Researcher: A phenylalanine in a loop between two helices marks this site on a bacterial four helix bundle protein.

The target sequence is: MKEEGKKYENDLEKRTFRFSVDVIKFLKTIKYSKENDVLKYQLAKAATSIGANYEEAQGAFSKEDFKYKISICFREAKEANYWLRILKEVGISNNETLYDLIQESSELKNIFGSIMKKIHFRKDV

The starting nanobody is: QLQLVESGGGLVQAGGSMRLSCAASRNARILWMGWHRQAPGKQRELVAKINKKGAEYADSVKGRFTISRDNTKNTVYLQMNSLKVEDTAVYYCAAFSMALFEDYWGQGTQVTVSS

Backbone model:
Amino acid sequence: MKEEGKKYENDLEKRTFRFSVDVIKFLKTIKYSKENDVLKYQLAKAATSIGANYEEAQGAFSKEDFKYKISICFREAKEANYWLRILKEVGISNNETLYDLIQESSELKNIFGSIMKKIHFRKDV
Amino acid sequence: QLQLVESGGGLVQAGGSMRLSCAASRNARILWMGWHRQAPGKQRELVAKINKKGAEYADSVKGRFTISRDNTKNTVYLQMNSLKVEDTAVYYCAAFSMALFEDYWGQGTQVTVSS
């Protein structure tokens, strides 16, 4: 039987959804503290906003609405990457899972950055 | 290159029905597809468009026309019921590719509604 592997990761809608879920699962492994609660909230908000705004972009009927939603996805991917790198530096959790999430957030940032470049170039031409 | 090919037009009696089809030549990550029409001496106007979340219709066709999409075939359909003489126009398929960030248009298909 041929594998269906990696189709999920190549579908950006499903990939951003999975990232949201993986971040939330990761945050559940972090011990509660008032200090950590702020970091957990900020990361959860940024990470889940990537997929939420990409989902909304699928319902766009104008180039401007689509562009705007993608720009939010790009900003939120950069922010999620930032918070994940903060968590690495303060040593709060398991480094292997955290490294995977840092890498994925960076890849999502690069993907949305590339889409933004295409949108800007095509609009001007 | 993405090409849009319309089919299904022709002559129909008022009160009748007709179905238009439009196929995209390849999958270019099409965000929305739709139909516009242009009657003689008039500007091209939106009839209907559809994306993954739903469809929009011109007020003049609501309740009579239905747009649908088969993503496995990159094809959009326009079911036109209760046709009126005022629906006579060249109907153009349109699509927007989010991979290419461009609009694409078909060559048009004539729909003529006789009384």

How do they meet?

Modeller: Every structure and outcome here is computed, not measured, and comes from comparing predicted interfaces. Numbering is sequential along each chain, with no antibody scheme. That phenylalanine is target F61, contacted by binder W32 in CDR1 and K49, N51 and E56 in CDR2. CDR3 reaches target K63, F66, I119 and R122. This design begins as the current lead, against which each step is compared.

Researcher: What do the binder mutations K49A and N51V do?

Modeller: They rank worse. Both original residues lie against target F61, and N51 hydrogen bonds to the backbone of target G59 and A60. The variant cannot be placed reliably, but valine's side chain cannot make those bonds and alanine covers less surface, so either loss could matter.

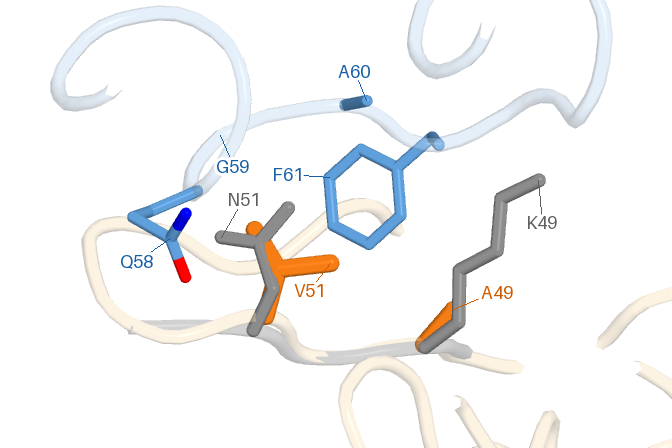
K49A and N51V overlaid on the earlier pose near target G59, A60 and F61, with old side chains gray, new ones orange and target residues blue. In every panel, a dashed line is a polar contact in that particular model; the text goes by what most predictions agree on, which may be fewer bonds.

Researcher: And L31Q with N51H?

Modeller: That pair is expected to reduce affinity greatly, and its position on the target is uncertain. Binder L31 normally rests against target Q58 and F66. Glutamine may be too polar there, while histidine may not fit where asparagine meets the loop's backbone.

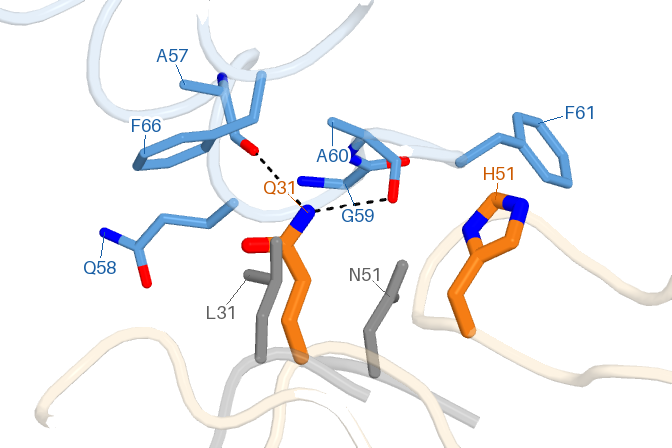
L31Q and N51H beside target Q58, G59, F61 and F66.

Researcher: How about W32Y with E102I?

Modeller: The ranking is about the same. Binder Y32 keeps the tryptophan's packing against target F61 and S62 and adds a hydrogen bond to the K63 backbone. In CDR3, I102 replaces a salt bridge to target R122 with packing. Neither mutation is kept.

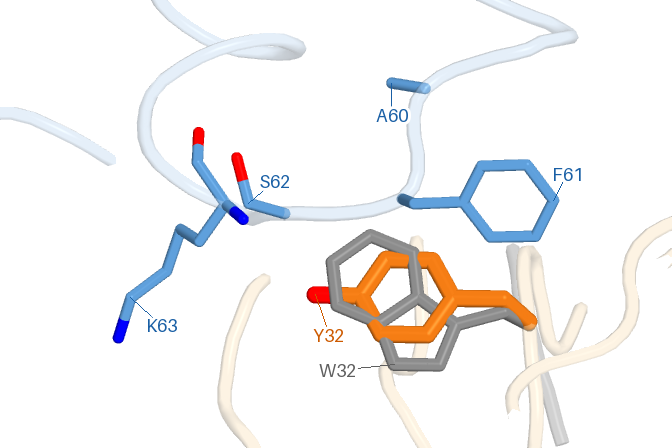
W32Y beside target F61, S62 and K63.

Researcher: What comes of I50F with F96Y?

Modeller: Predicted affinity hardly changes, though the pose shifts. Binder position 50, in CDR2, only grazes target F61 with either side chain, and either ring at 96, in CDR3, lies against target K63. The starting design remains the current lead.

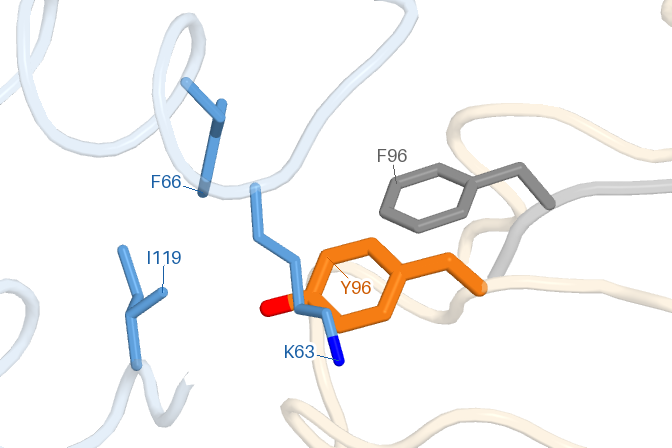
F96Y near target K63, F66 and I119.

Researcher: And the binder's E56Q with E102I?

Modeller: These also rank level and are left behind. Glutamine, similar in shape to glutamate, preserves the packing against target F61. I102 gives up the salt bridge and merely brushes target R122, suggesting that this bridge is dispensable.

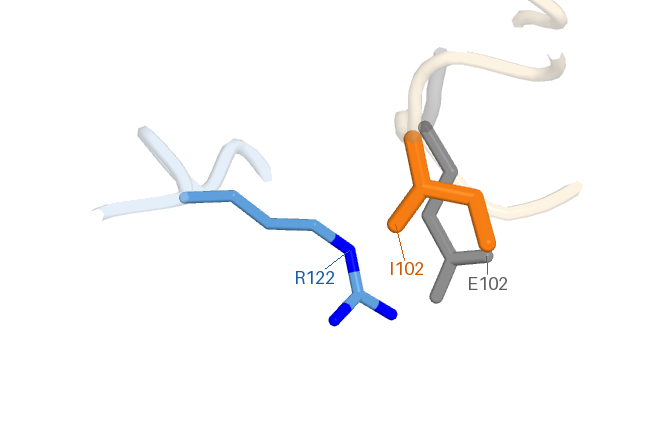
E102I near target R122, with the old binder overlaid on the new pose.

Researcher: What does L100T do alone in CDR3?

Modeller: It ranks better and becomes the current lead. The L100 backbone hydrogen bonds to target R122, whereas T100 has no persistent contact. Nearby, binder F101 leaves target K63 and R122 for I115, and binder E102 loses its salt bridge to R122. Binder F96 gains target F66, and binder K52 gains target Q58. The benefit may therefore be indirect, with a smaller, more polar residue letting CDR3 settle differently.

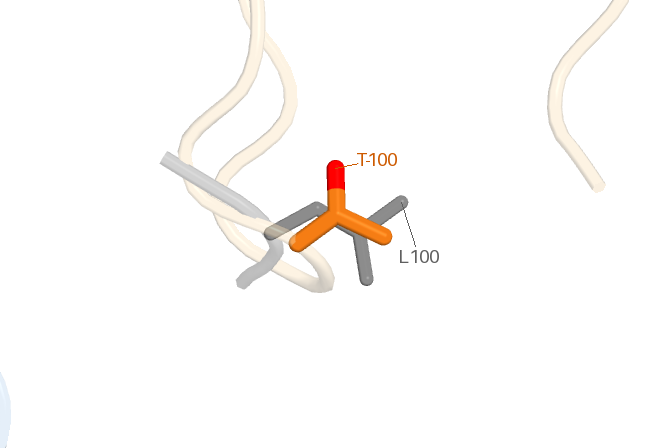
L100T, with no target residue close enough to be drawn.

Researcher: What about A95L with F101S, also in CDR3?

Modeller: They are expected to reduce affinity. In the current lead, F101 sits among target F66, I115, K118 and I119, but serine reaches only K118. L95 just skims target V125, where alanine has no stable contact. Taking a ring away from a largely hydrophobic patch is the likelier cause, though the pair does not isolate it.

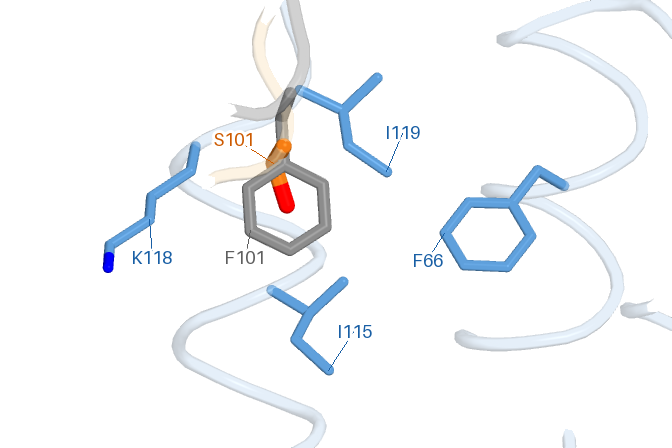
F101S beside target F66, I115, K118 and I119.

Researcher: And W32P with F101G?

Modeller: This variant ranks far worse, with no dependable pose. It removes the ring against target F61 and S62 as well as the ring on the patch around target I115. Proline also constrains the backbone and glycine loosens it, so loop shape may suffer too.

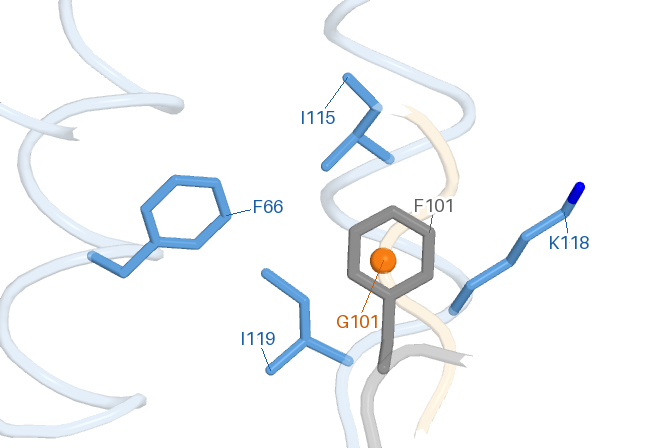
F101G beside target F66, I115, K118 and I119.

Researcher: What happens with W32F alone?

Modeller: It ties with the current lead and is not adopted. Phenylalanine meets target F61 and S62 as tryptophan does, so a smaller aromatic side chain seems sufficient.

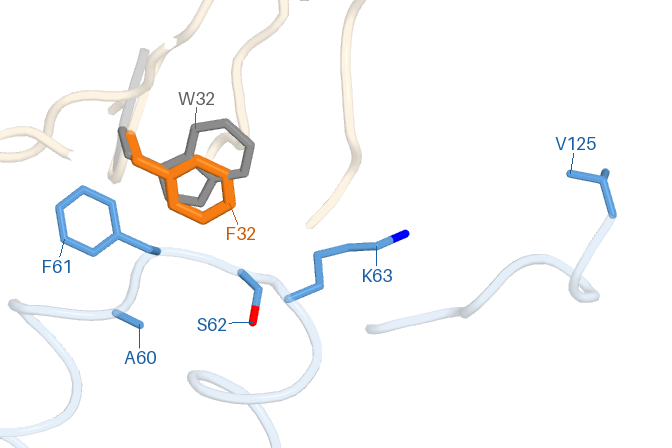
W32F near target A60, F61, S62 and K63.

Researcher: And R29I in CDR1?

Modeller: Little change in affinity is expected. Arginine lies against target E9 in the current lead, while isoleucine contacts G5, K6 and E9. A positive charge appears unnecessary here, but with no gain, R29 stays.

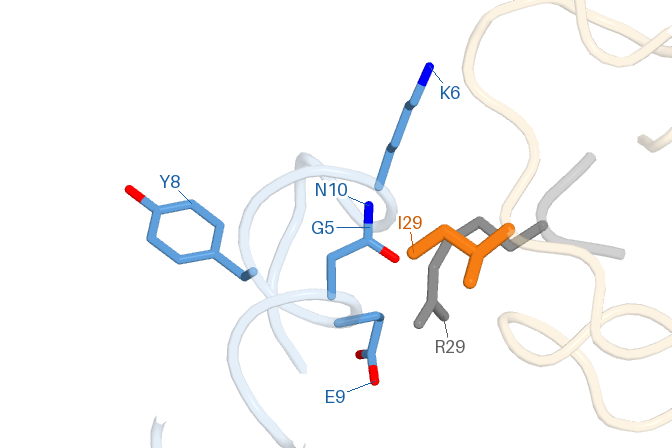
R29I near target G5, K6 and E9.

Researcher: How do A99E and D103E fare in CDR3?

Modeller: Together they are expected to enhance affinity, and both join L100T in the current lead. Binder position 99 has no lasting contact before or after. D103 has packing and a salt bridge with target K63, which E103 loses. The contacts do not explain this gain.

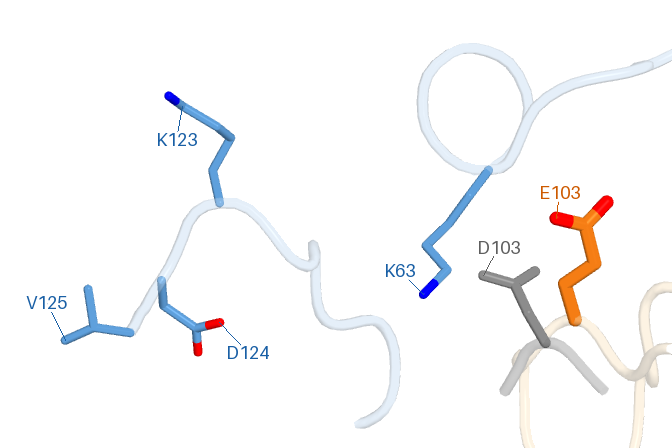
D103E near target K63, K123, D124 and V125.

Researcher: What about W32Y with F101Y?

Modeller: The ranking holds steady, so neither is carried forward. Y32 retains contact with target A60, F61 and S62 and adds a hydrogen bond to the K63 backbone. Y101 covers the same target residues as phenylalanine, F66, I115, K118 and I119, without hydrogen bonding to the target.

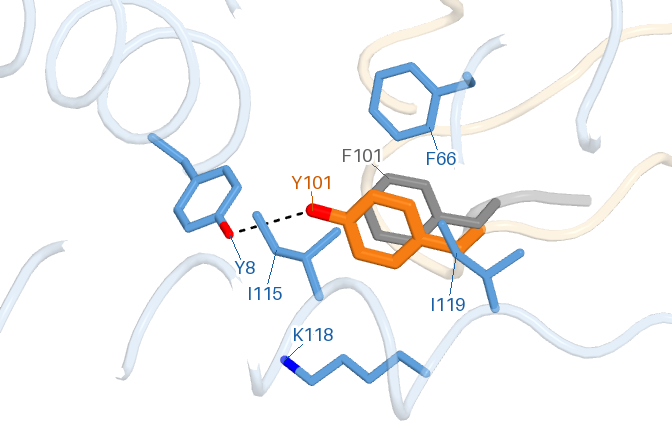
F101Y beside target F66, I115, K118 and I119.

Researcher: And F101Y with E102I?

Modeller: This combination ranks better and becomes the current lead. Y101 keeps the hydrophobic patch and now also touches and hydrogen bonds to target E9. Binder position 102 trades a salt bridge with target K63 for packing against R122 and D124. Binder T100 and E103 gain backbone hydrogen bonds to target R122 and D124 respectively, although E103 brings a like charge near D124. Each mutation has appeared in neutral pairs, so the gain may depend on their combination or on the surrounding CDR3 sequence.

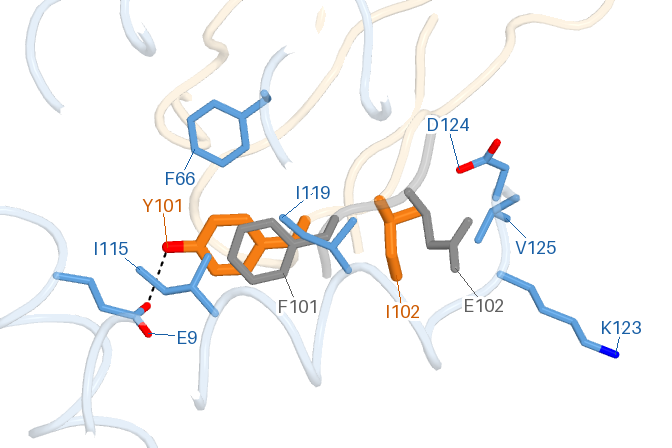
F101Y and E102I near target E9, F66, I115, I119 and D124.

Researcher: What does K53R do in CDR2?

Modeller: It makes no appreciable difference to the ranking, and K53 stays. Both residues hydrogen bond to the backbone of target E55 and touch G59. Arginine adds a salt bridge to target E56 but loses packing against Q58, perhaps an even trade.

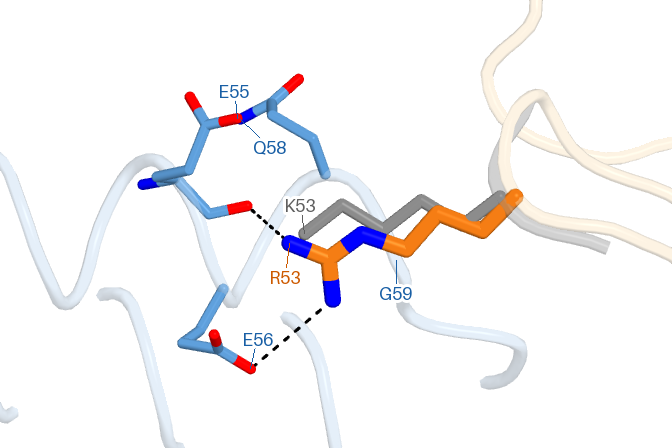
K53R beside target E55, E56, Q58 and G59.

Researcher: How about L31I with Y101F?

Modeller: Reduced affinity is predicted. I31 keeps leucine's contacts with target Q58 and F66 and adds A60. F101 keeps the hydrophobic patch but loses both packing and the hydrogen bond with target E9. That points to the tyrosine hydroxyl as useful in this setting, though the altered branching at 31 could contribute.

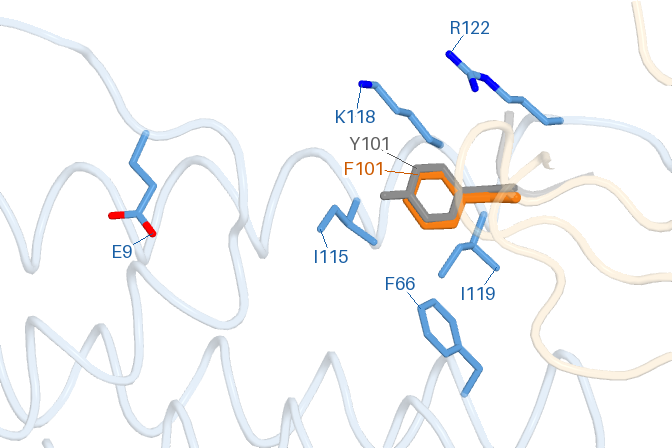
Y101F near target E9, F66, I115, K118 and I119.

Researcher: And K52R with K53R?

Modeller: They rank on a par with the current lead, which keeps its lysines. R52 preserves the salt bridge to target E13 and the packing against Q58. R53 forms a salt bridge with target E56 but gives up the E55 backbone bond and the Q58 contact. Either long, positive side chain seems to suit this acidic edge.

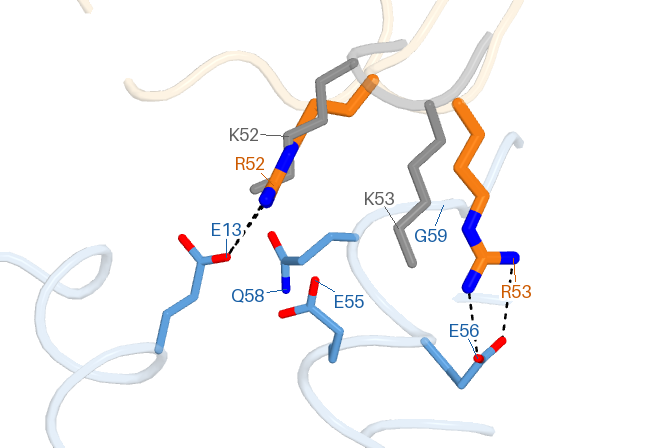
K52R and K53R near target E13, E55, E56 and Q58.

Researcher: What follows from K49F with N51L?

Modeller: A large drop in affinity is expected, and the variant has no trustworthy placement. In the current lead, K49 hydrogen bonds to the backbone of target F61, and N51 to that of G59 and A60. Hydrophobic side chains cannot replace those bonds. Despite its phenylalanine, this target loop seems to need polar partners.

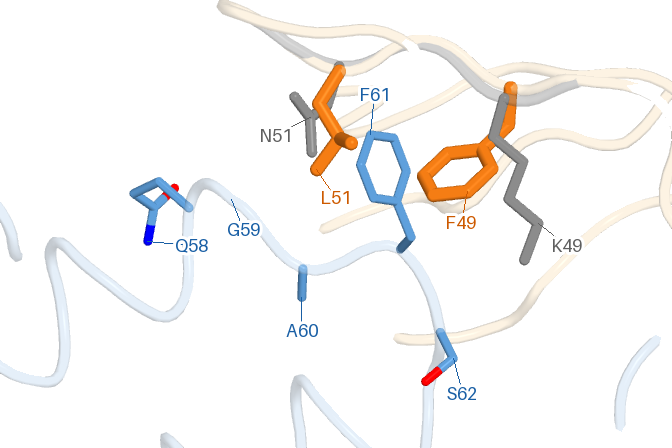
K49F and N51L overlaid on the earlier pose near target G59, A60 and F61.

Researcher: And F96V with E103F?

Modeller: They rank far worse, leaving the pose unresolved. F96 lies against target K63 and F66, which valine may be too short to reach. E103 runs alongside target D124 and V125, making backbone hydrogen bonds that a bulky ring could disturb. Either mutation could be responsible.

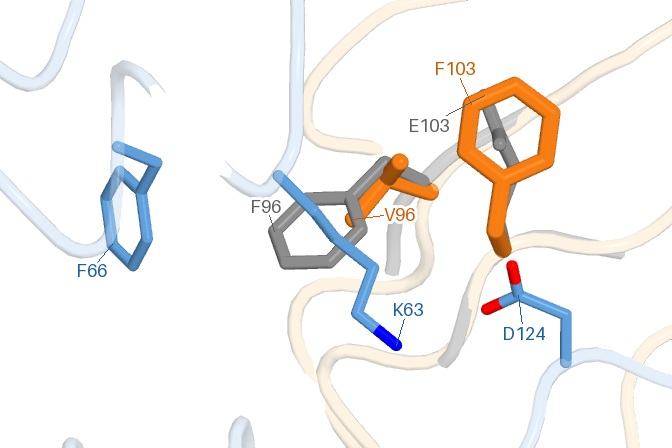
F96V and E103F overlaid on the earlier pose near target K63, F66 and D124.

Researcher: What about R29Q with E99P?

Modeller: The pair ranks worse. R29 now touches and hydrogen bonds to target N10, which glutamine scarcely reaches. E99 only brushes target K6 and R122, while proline settles against E4. Since R29I is tolerated in an earlier step, proline's constraint on CDR3 is a plausible cause, but the lost hydrogen bond may also count.

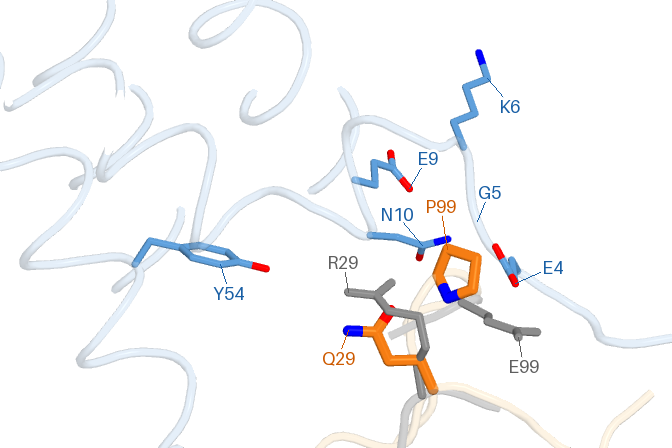
R29Q and E99P near target E4, K6, E9 and N10.

Researcher: Which design ranks best overall?

Modeller: The one carrying L100T, A99E, D103E, F101Y and E102I, all in CDR3. It ranks far better than the start, and its interface is predicted with moderate confidence.

Its sequence is: QLQLVESGGGLVQAGGSMRLSCAASRNARILWMGWHRQAPGKQRELVAKINKKGAEYADSVKGRFTISRDNTKNTVYLQMNSLKVEDTAVYYCAAFSMETYIEYWGQGTQVTVSS

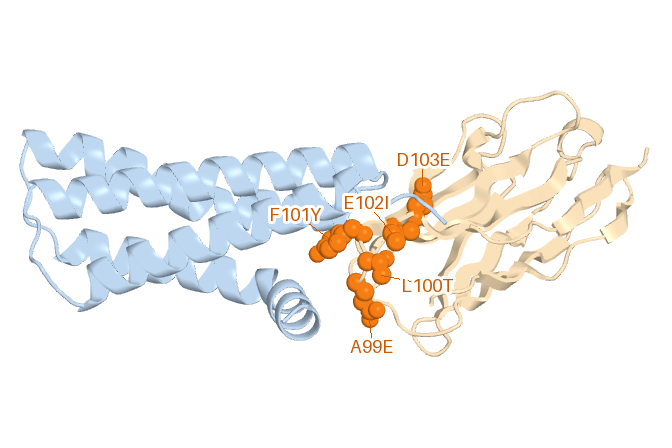
The whole final complex, with the target pale blue, the binder pale orange and side chains that differ from the start as orange spheres.

Researcher: So what does this target want from a binder?

Modeller: At the target's F61 loop, the predictions favor aromatic packing alongside hydrogen bonds to the backbone. That means tryptophan, phenylalanine or tyrosine at binder position 32, with K49 and N51 retained. Every variant replacing N51 ranks worse, though each carries another mutation. Lysine or arginine at binder positions 52 and 53 suits the neighboring acidic residues.

Around target F66, I115 and I119, they favor binder L31, an aromatic residue at 96 and another at 101, preferably tyrosine when it can reach target E9. Along the target's tail, from R122 to V125, they favor binder T100, I102 and E103, which provide packing and backbone hydrogen bonds. Binder E99 accompanies them without a clear role, and only L100T shows a benefit on its own.

The predictions argue against hydrophobic replacements at binder positions 49 and 51, and against removing the rings at 32, 96 or 101. Proline or glycine in these loops, glutamine at 31, histidine at 51 and a bulky ring at 103 also look risky. All these warnings rest on paired mutations, so each residue's share remains an inference.